The target was the restriction alleviation protein Lar from Lachnospiraceae, or possibly one domain of it: MRKEWIDIIPQIANDFDSIHQIKCPNCGKNEMEYIYIGDKKTKIGYLQIWCNECLKGIYVSRAVAPQNARFVTYDDDLKNIVPKYEFIEG

The starting binder was a nanobody, numbered here sequentially along its chain: QVQLQESGGGLVQAGSSLRLACAATGSTLSIAFMGWYRQAPGKQRGMVAIITKGGLTFYADSVKGRFTISRDNAKNTVYLQMNSLKPEDTATYYCHAFDQSSDDPPGGLESYWGQGTQVTVSS

All structures and outcomes below were computed, and none was measured by experiment.

The first round combined Ala32Leu in the binder's CDR1 with Pro105Gly and Gly107Leu in CDR3. Ala32 had grazed the target's Ile6, Pro105 had rested on its Tyr59, and the Gly107 backbone had hydrogen-bonded to its Arg2. According to the prediction, the trio made the binder worse at holding the target. No reliable pose emerged to show which change was responsible, and the starting design remained the current lead.

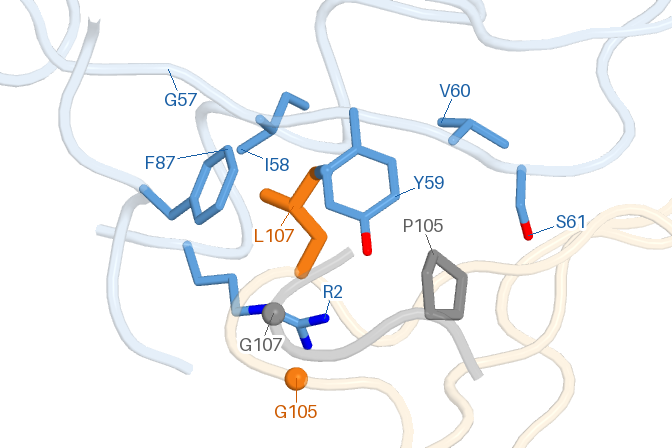
Gly107Leu and Pro105Gly near the target's Arg2, Tyr59 and Phe87, with old side chains gray, new ones orange and target residues blue. Here and below, any dashes link polar atoms that lie close in one sampled model; only those that persist from model to model count as bonds in the text.

Round two made the CDR3 substitution Pro106Ala, where the proline backbone had hydrogen-bonded to the target's Tyr59. This seemed to leave predicted affinity intact, and it was not adopted. The alanine lay against the target's Phe87, while the binder's Gly108 lost its hydrogen bond to Arg2, so gains and losses may have cancelled.

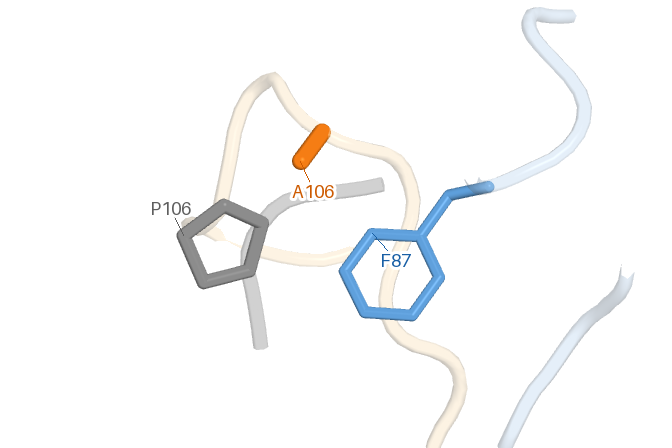
Pro106Ala beside the target's Phe87, with the old binder laid onto the new pose.

Ile50Asp came next, replacing a CDR2 side chain that had packed against Pro10 in a target helix. Predicted affinity went down, and the current lead stood. The variant could not be placed with confidence. A charged carboxylate was probably a poor partner for the nonpolar proline ring.

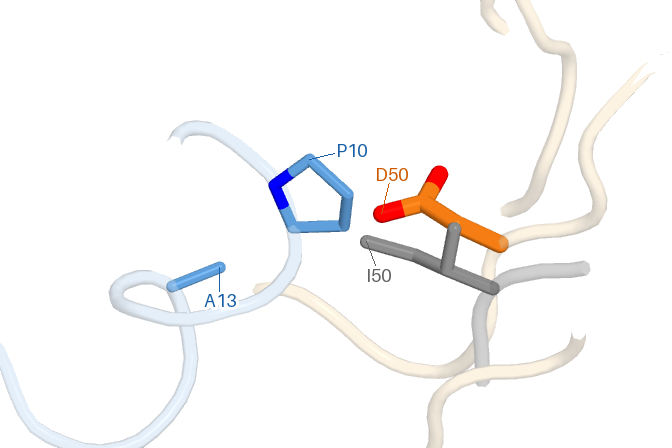
Ile50Asp with the target's Pro10 and Ala13.

Round four tested Gln100Asp in CDR3, where the glutamine had touched the target's Ile6. With this substitution, computed affinity rose, and the variant became the current lead. Asp100 kept the Ile6 contact and also met the target's Arg2 in a salt bridge, and the binder's Ser111 gained a backbone hydrogen bond to Arg62. Pairing an acid with the nearby arginine was the likely benefit.

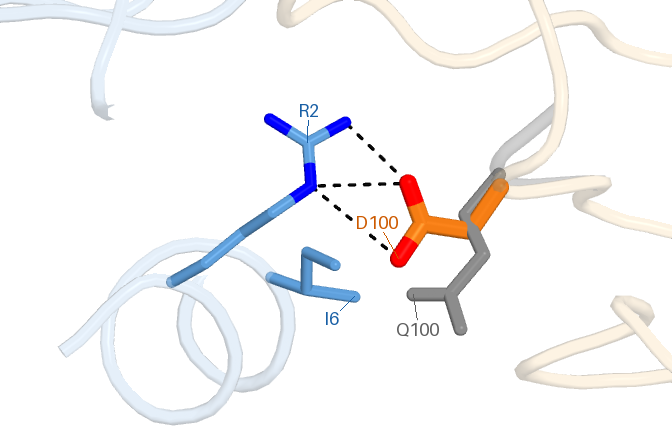
Gln100Asp with the target's Arg2 and Ile6.

Round five brought together Phe33Asp in CDR1 with Phe98Val and Gly107Leu in CDR3. In the current lead, Phe33 had covered the target's Ile6 and Pro10, Phe98 had contacted Ile9 and Val60, and Gly107 had only skimmed Arg2, Ile58, Phe87 and Ile88. The variant was predicted to bind far worse and was dropped. It had no dependable pose. Stripping two aromatic rings from a hydrophobic patch and adding a charge there could explain the loss, though the substitutions were not separated.

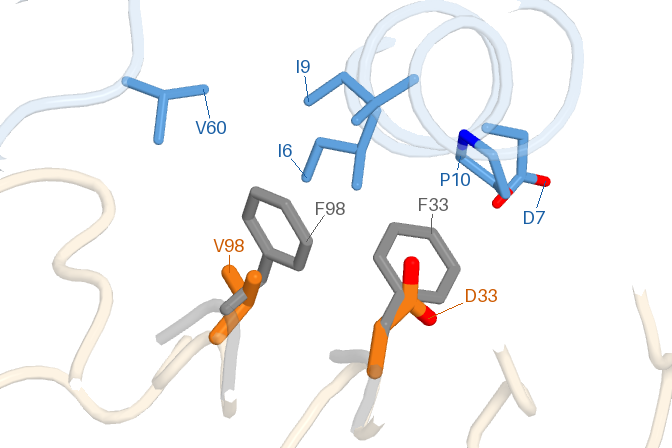
Phe33Asp and Phe98Val near the target's Ile6, Ile9, Pro10 and Val60, with the variant laid onto the earlier design's pose.

Round six paired Gly107Leu with Phe58Tyr in CDR2 and Phe98Met in CDR3. Phe58 had sat against the target's Pro10 and Gln11, Phe98 against Ile9 and Val60, and Gly107 had made only glancing contacts. The prediction was a far better binder, and all three were carried into the current lead. Tyr58 extended its contacts to the target's Asn14, Met98 retained Ile9 and Val60, and Leu107 merely brushed Tyr59. The binder's framework Arg45 gained a main-chain hydrogen bond with Gln67, while Pro105 left Phe87 and Ser111 lost its bond to Arg62. The binder may have settled more snugly overall, but no single substitution could be credited.

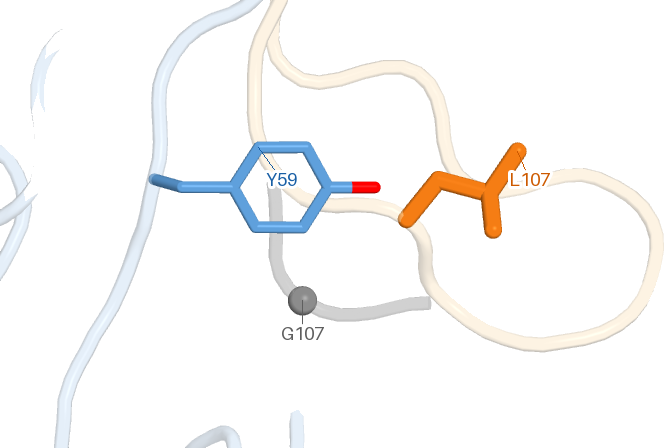
Gly107Leu beside the target's Tyr59, with the old binder laid onto the new pose.

Leu109Ser followed in CDR3. The leucine side chain had packed against the target's Ile6 and Val60 while its backbone paired with Tyr59 and Ser61 of a target strand. According to the prediction, serine made the binder much worse at holding the target, and it was rejected. No credible pose was found. Serine could in principle make the same backbone bonds, which suggested that the leucine's hydrophobic bulk anchored this stretch.

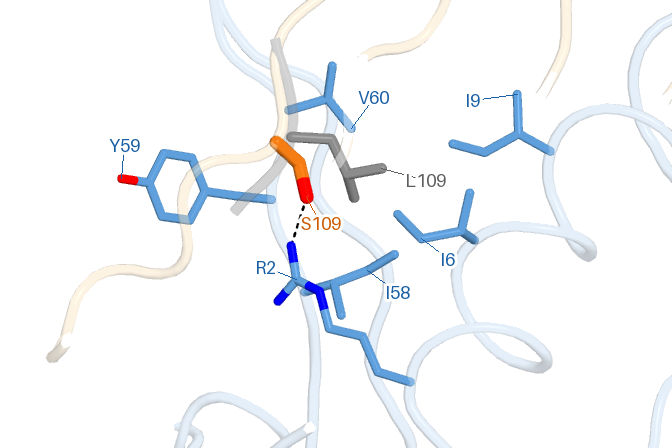
Leu109Ser among the target's Ile6, Ile9, Ile58, Tyr59 and Val60.

Round eight tried Gly108Ile, at a CDR3 residue whose backbone had hydrogen-bonded to the target's Arg2. Modelled affinity seemed essentially unchanged, so glycine was retained. The isoleucine traded that bond for contacts with the target's Tyr59 and Phe87, and the neighboring Leu107 picked up packing on Ile58 and a main-chain bond with Ile88. The loop apparently had another arrangement of similar worth.

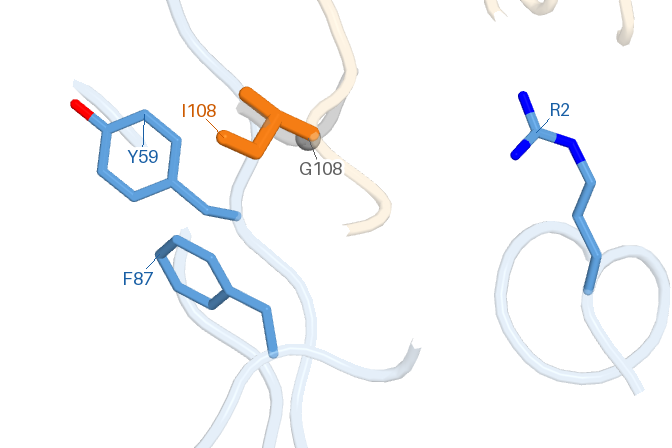
Gly108Ile with the target's Arg2, Tyr59 and Phe87.

Round nine introduced Gly54Asp in CDR2, where the glycine had made no consistent contact with the target. Predicted affinity went up, and Asp54 joined the current lead. It formed a salt bridge with the target's Lys3, probably adding a favorable charge pair at a previously unused position.

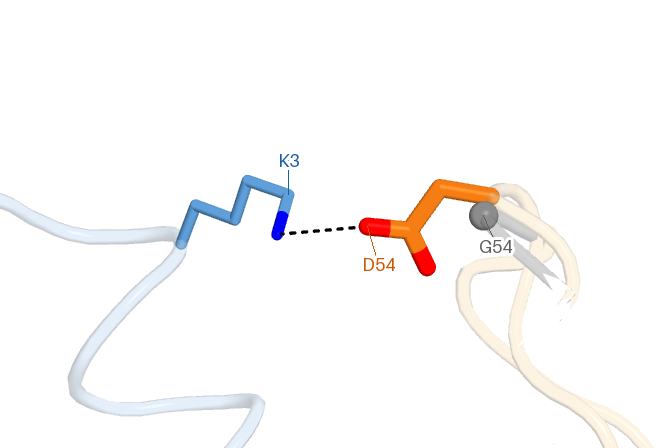
Gly54Asp with the target's Lys3.

Round ten combined Asp54Glu, Tyr58Phe and Asp100Ser. The aspartates had formed salt bridges with the target's Lys3 and Arg2 respectively, Asp100 had also touched Ile6, and Tyr58 had lain on Pro10 and Gln11. With these substitutions, computed affinity fell, and none was kept. Glu54 still paired with Lys3 and Phe58 kept the same partners, but Ser100 offered only a backbone hydrogen bond to Arg2. The binder's Leu107 swapped its Arg2 hydrogen bond for packing, and Leu109 lost touch with Ile58. The missing salt bridge was a plausible cause, although it was not isolated.

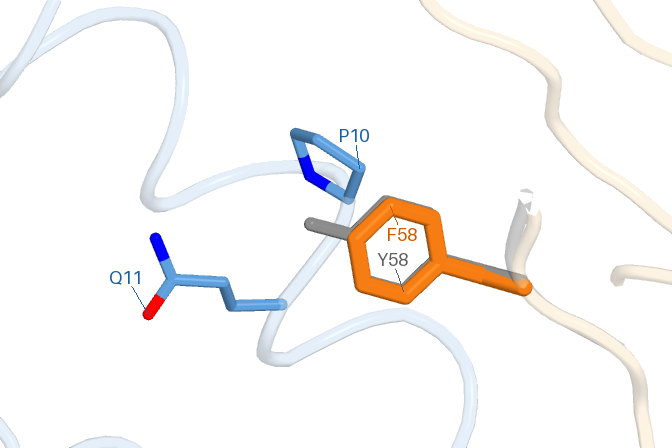
Tyr58Phe with the target's Pro10 and Gln11.

Met98Leu was next, at the CDR3 position that had contacted the target's Ile9 and Val60. The variant was predicted to bind about equally, and methionine stayed. Leucine kept Val60 but not Ile9, and the binder's Leu107 lost its backbone bond to Arg2. Another sizeable nonpolar side chain appeared to be enough here.

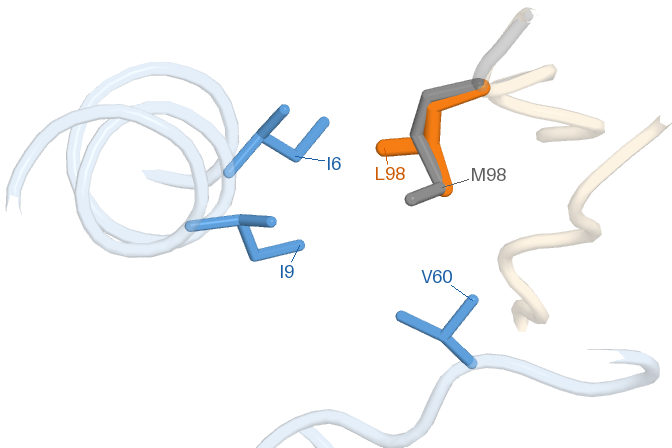
Met98Leu with the target's Ile6, Ile9 and Val60.

Round twelve made Phe33Val, Gly108Ile and Glu110Tyr together. Phe33 had spanned the target's Ile6, Ile9 and Pro10, Gly108 had hydrogen-bonded to Arg2, and Glu110 in CDR3 had formed a salt bridge with Arg62. The model indicated a much worse binder, leaving the current lead in place. Val33 hardly reached Ile6 and Pro10, Ile108 touched Phe87, and Tyr110 lay on Ser61 without the salt bridge. A few contacts appeared elsewhere, but the binder's framework Met47 lost Ala13 and its Asp61 lost hydrogen bonds to Asn14. Since Gly108Ile alone had been neutral, suspicion fell on the smaller residue at 33, the lost charge at 110, or both.

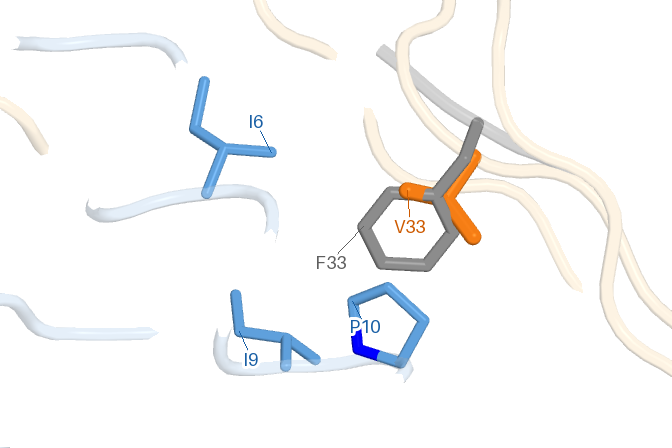
Phe33Val with the target's Ile6, Ile9 and Pro10.

Round thirteen tested Tyr58His, Asp100Glu and Ser111Val. Tyr58 had rested on the target's Pro10 and Gln11, Asp100 had engaged Arg2 and Ile6, and Ser111 in CDR3 had touched Arg62 while pairing its backbone with Ser61. According to the prediction, the set greatly weakened the binder's hold, and it was discarded. His58 kept its partners and added a hydrogen bond to the Pro10 backbone, Glu100 kept the salt bridge but lost packing on Arg2 and Ile6, and Val111 matched the serine's contacts. Framework hydrogen bonds from the binder's Arg45 to Gln67 and from Asp61 to Asn14 disappeared. That hinted at a shifted fit, but the local contacts did not explain so large a drop.

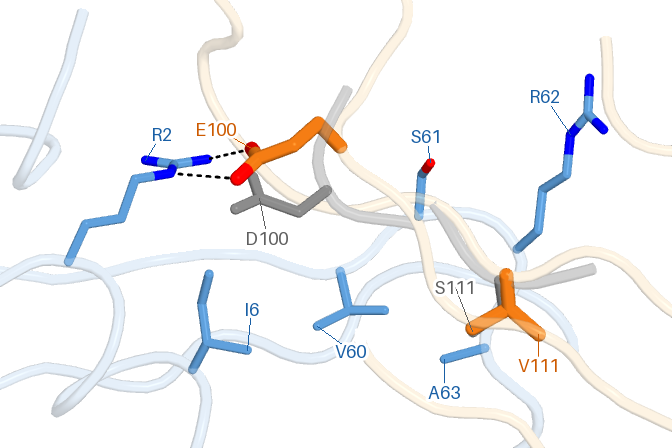
Ser111Val and Asp100Glu with the target's Arg2, Ile6, Ser61 and Arg62.

Round fourteen combined Phe33Asp, Tyr59Phe and Asp100Glu. Phe33 had packed against the target's Ile6, Ile9 and Pro10, the binder's CDR2 Tyr59 had just grazed Asn14, and Asp100 had contacted Ile6 and paired with Arg2. The combination seemed to diminish predicted affinity sharply and was not taken forward. No trustworthy pose was obtained. A charge in place of the Phe33 ring was again a likely culprit, though the other changes may have contributed.

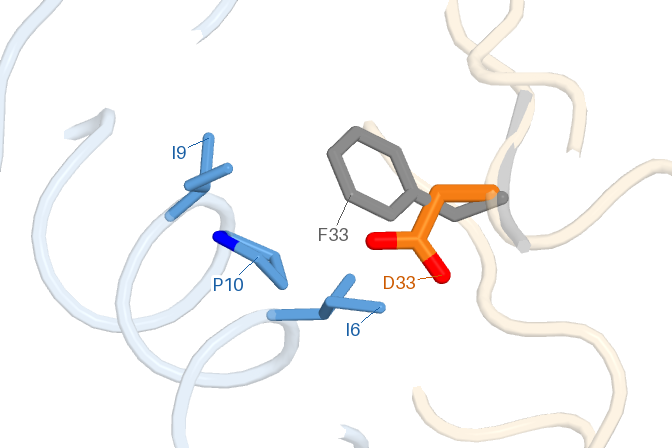
Phe33Asp near the target's Ile6, Ile9 and Pro10, with the variant laid onto the earlier design's pose.

Round fifteen tried Pro106Leu, where the proline had by then only lightly touched the target's Tyr59 and Phe87. Predicted affinity was flat, and the current lead was unchanged. The leucine found no stable contact. Together with the alanine result, this suggested that the side chain here contributed little.

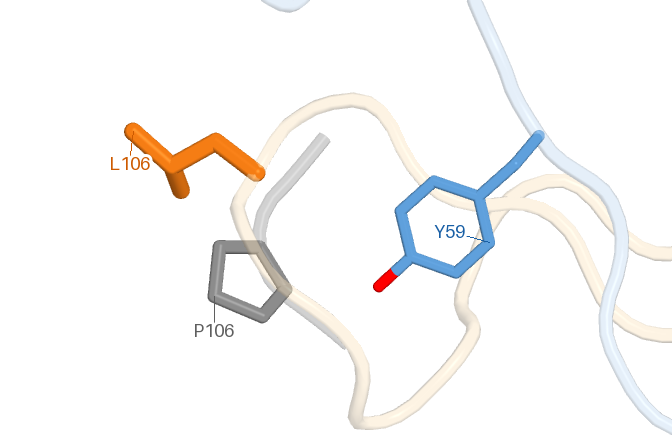
Pro106Leu with the target's Tyr59.

Round sixteen tested Ala32Leu alone, at the CDR1 residue that had lightly touched the target's Ile6. With leucine, computed affinity fell, so alanine was kept. Leu32 did pack against Ile6, but the binder's Asp100 lost its packing on Arg2 and Asp61 lost its hydrogen bonds to Asn14. The extra bulk may have nudged the binder away from more useful contacts.

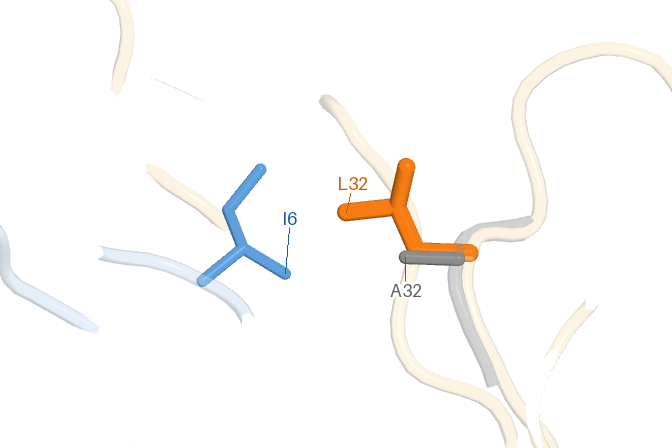
Ala32Leu with the target's Ile6.

The best design was the one reached in round nine, carrying Gly54Asp, Phe58Tyr, Phe98Met, Gln100Asp and Gly107Leu. It had a confidently modelled interface and was predicted to bind far better than the start. Its sequence was: QVQLQESGGGLVQAGSSLRLACAATGSTLSIAFMGWYRQAPGKQRGMVAIITKDGLTYYADSVKGRFTISRDNAKNTVYLQMNSLKPEDTATYYCHAMDDSSDDPPLGLESYWGQGTQVTVSS

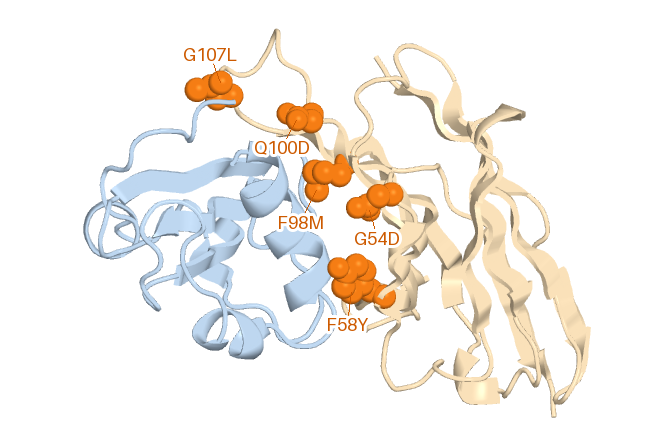
The whole final complex, with the target pale blue, the binder pale orange and side chains that differ from the start shown as orange spheres.

Overall, the predictions favored hydrophobic cover for the target's Ile6, Ile9, Pro10 and Val60. On the binder, that meant Leu109 and Ile50, methionine or leucine at 98, and probably a large ring at 33, with Tyr58 lying over Pro10 and Gln11. The CDR3 backbone at 109 and 111 paired with the target strand at Tyr59 and Ser61, and framework residues added contacts around Asn14, Val64 and Gln67.

The predictions also favored acids facing the target's basic residues: Asp100 for Arg2, Asp54 for Lys3 and, less certainly, Glu110 for Arg62. Binder positions 106 and 108 tolerated the nonpolar replacements tried, without gain. The changes to avoid were polar or charged residues in the hydrophobic patch, extra bulk at 32 and, on the evidence of combined substitutions only, shrinking Phe33 or replacing Asp100.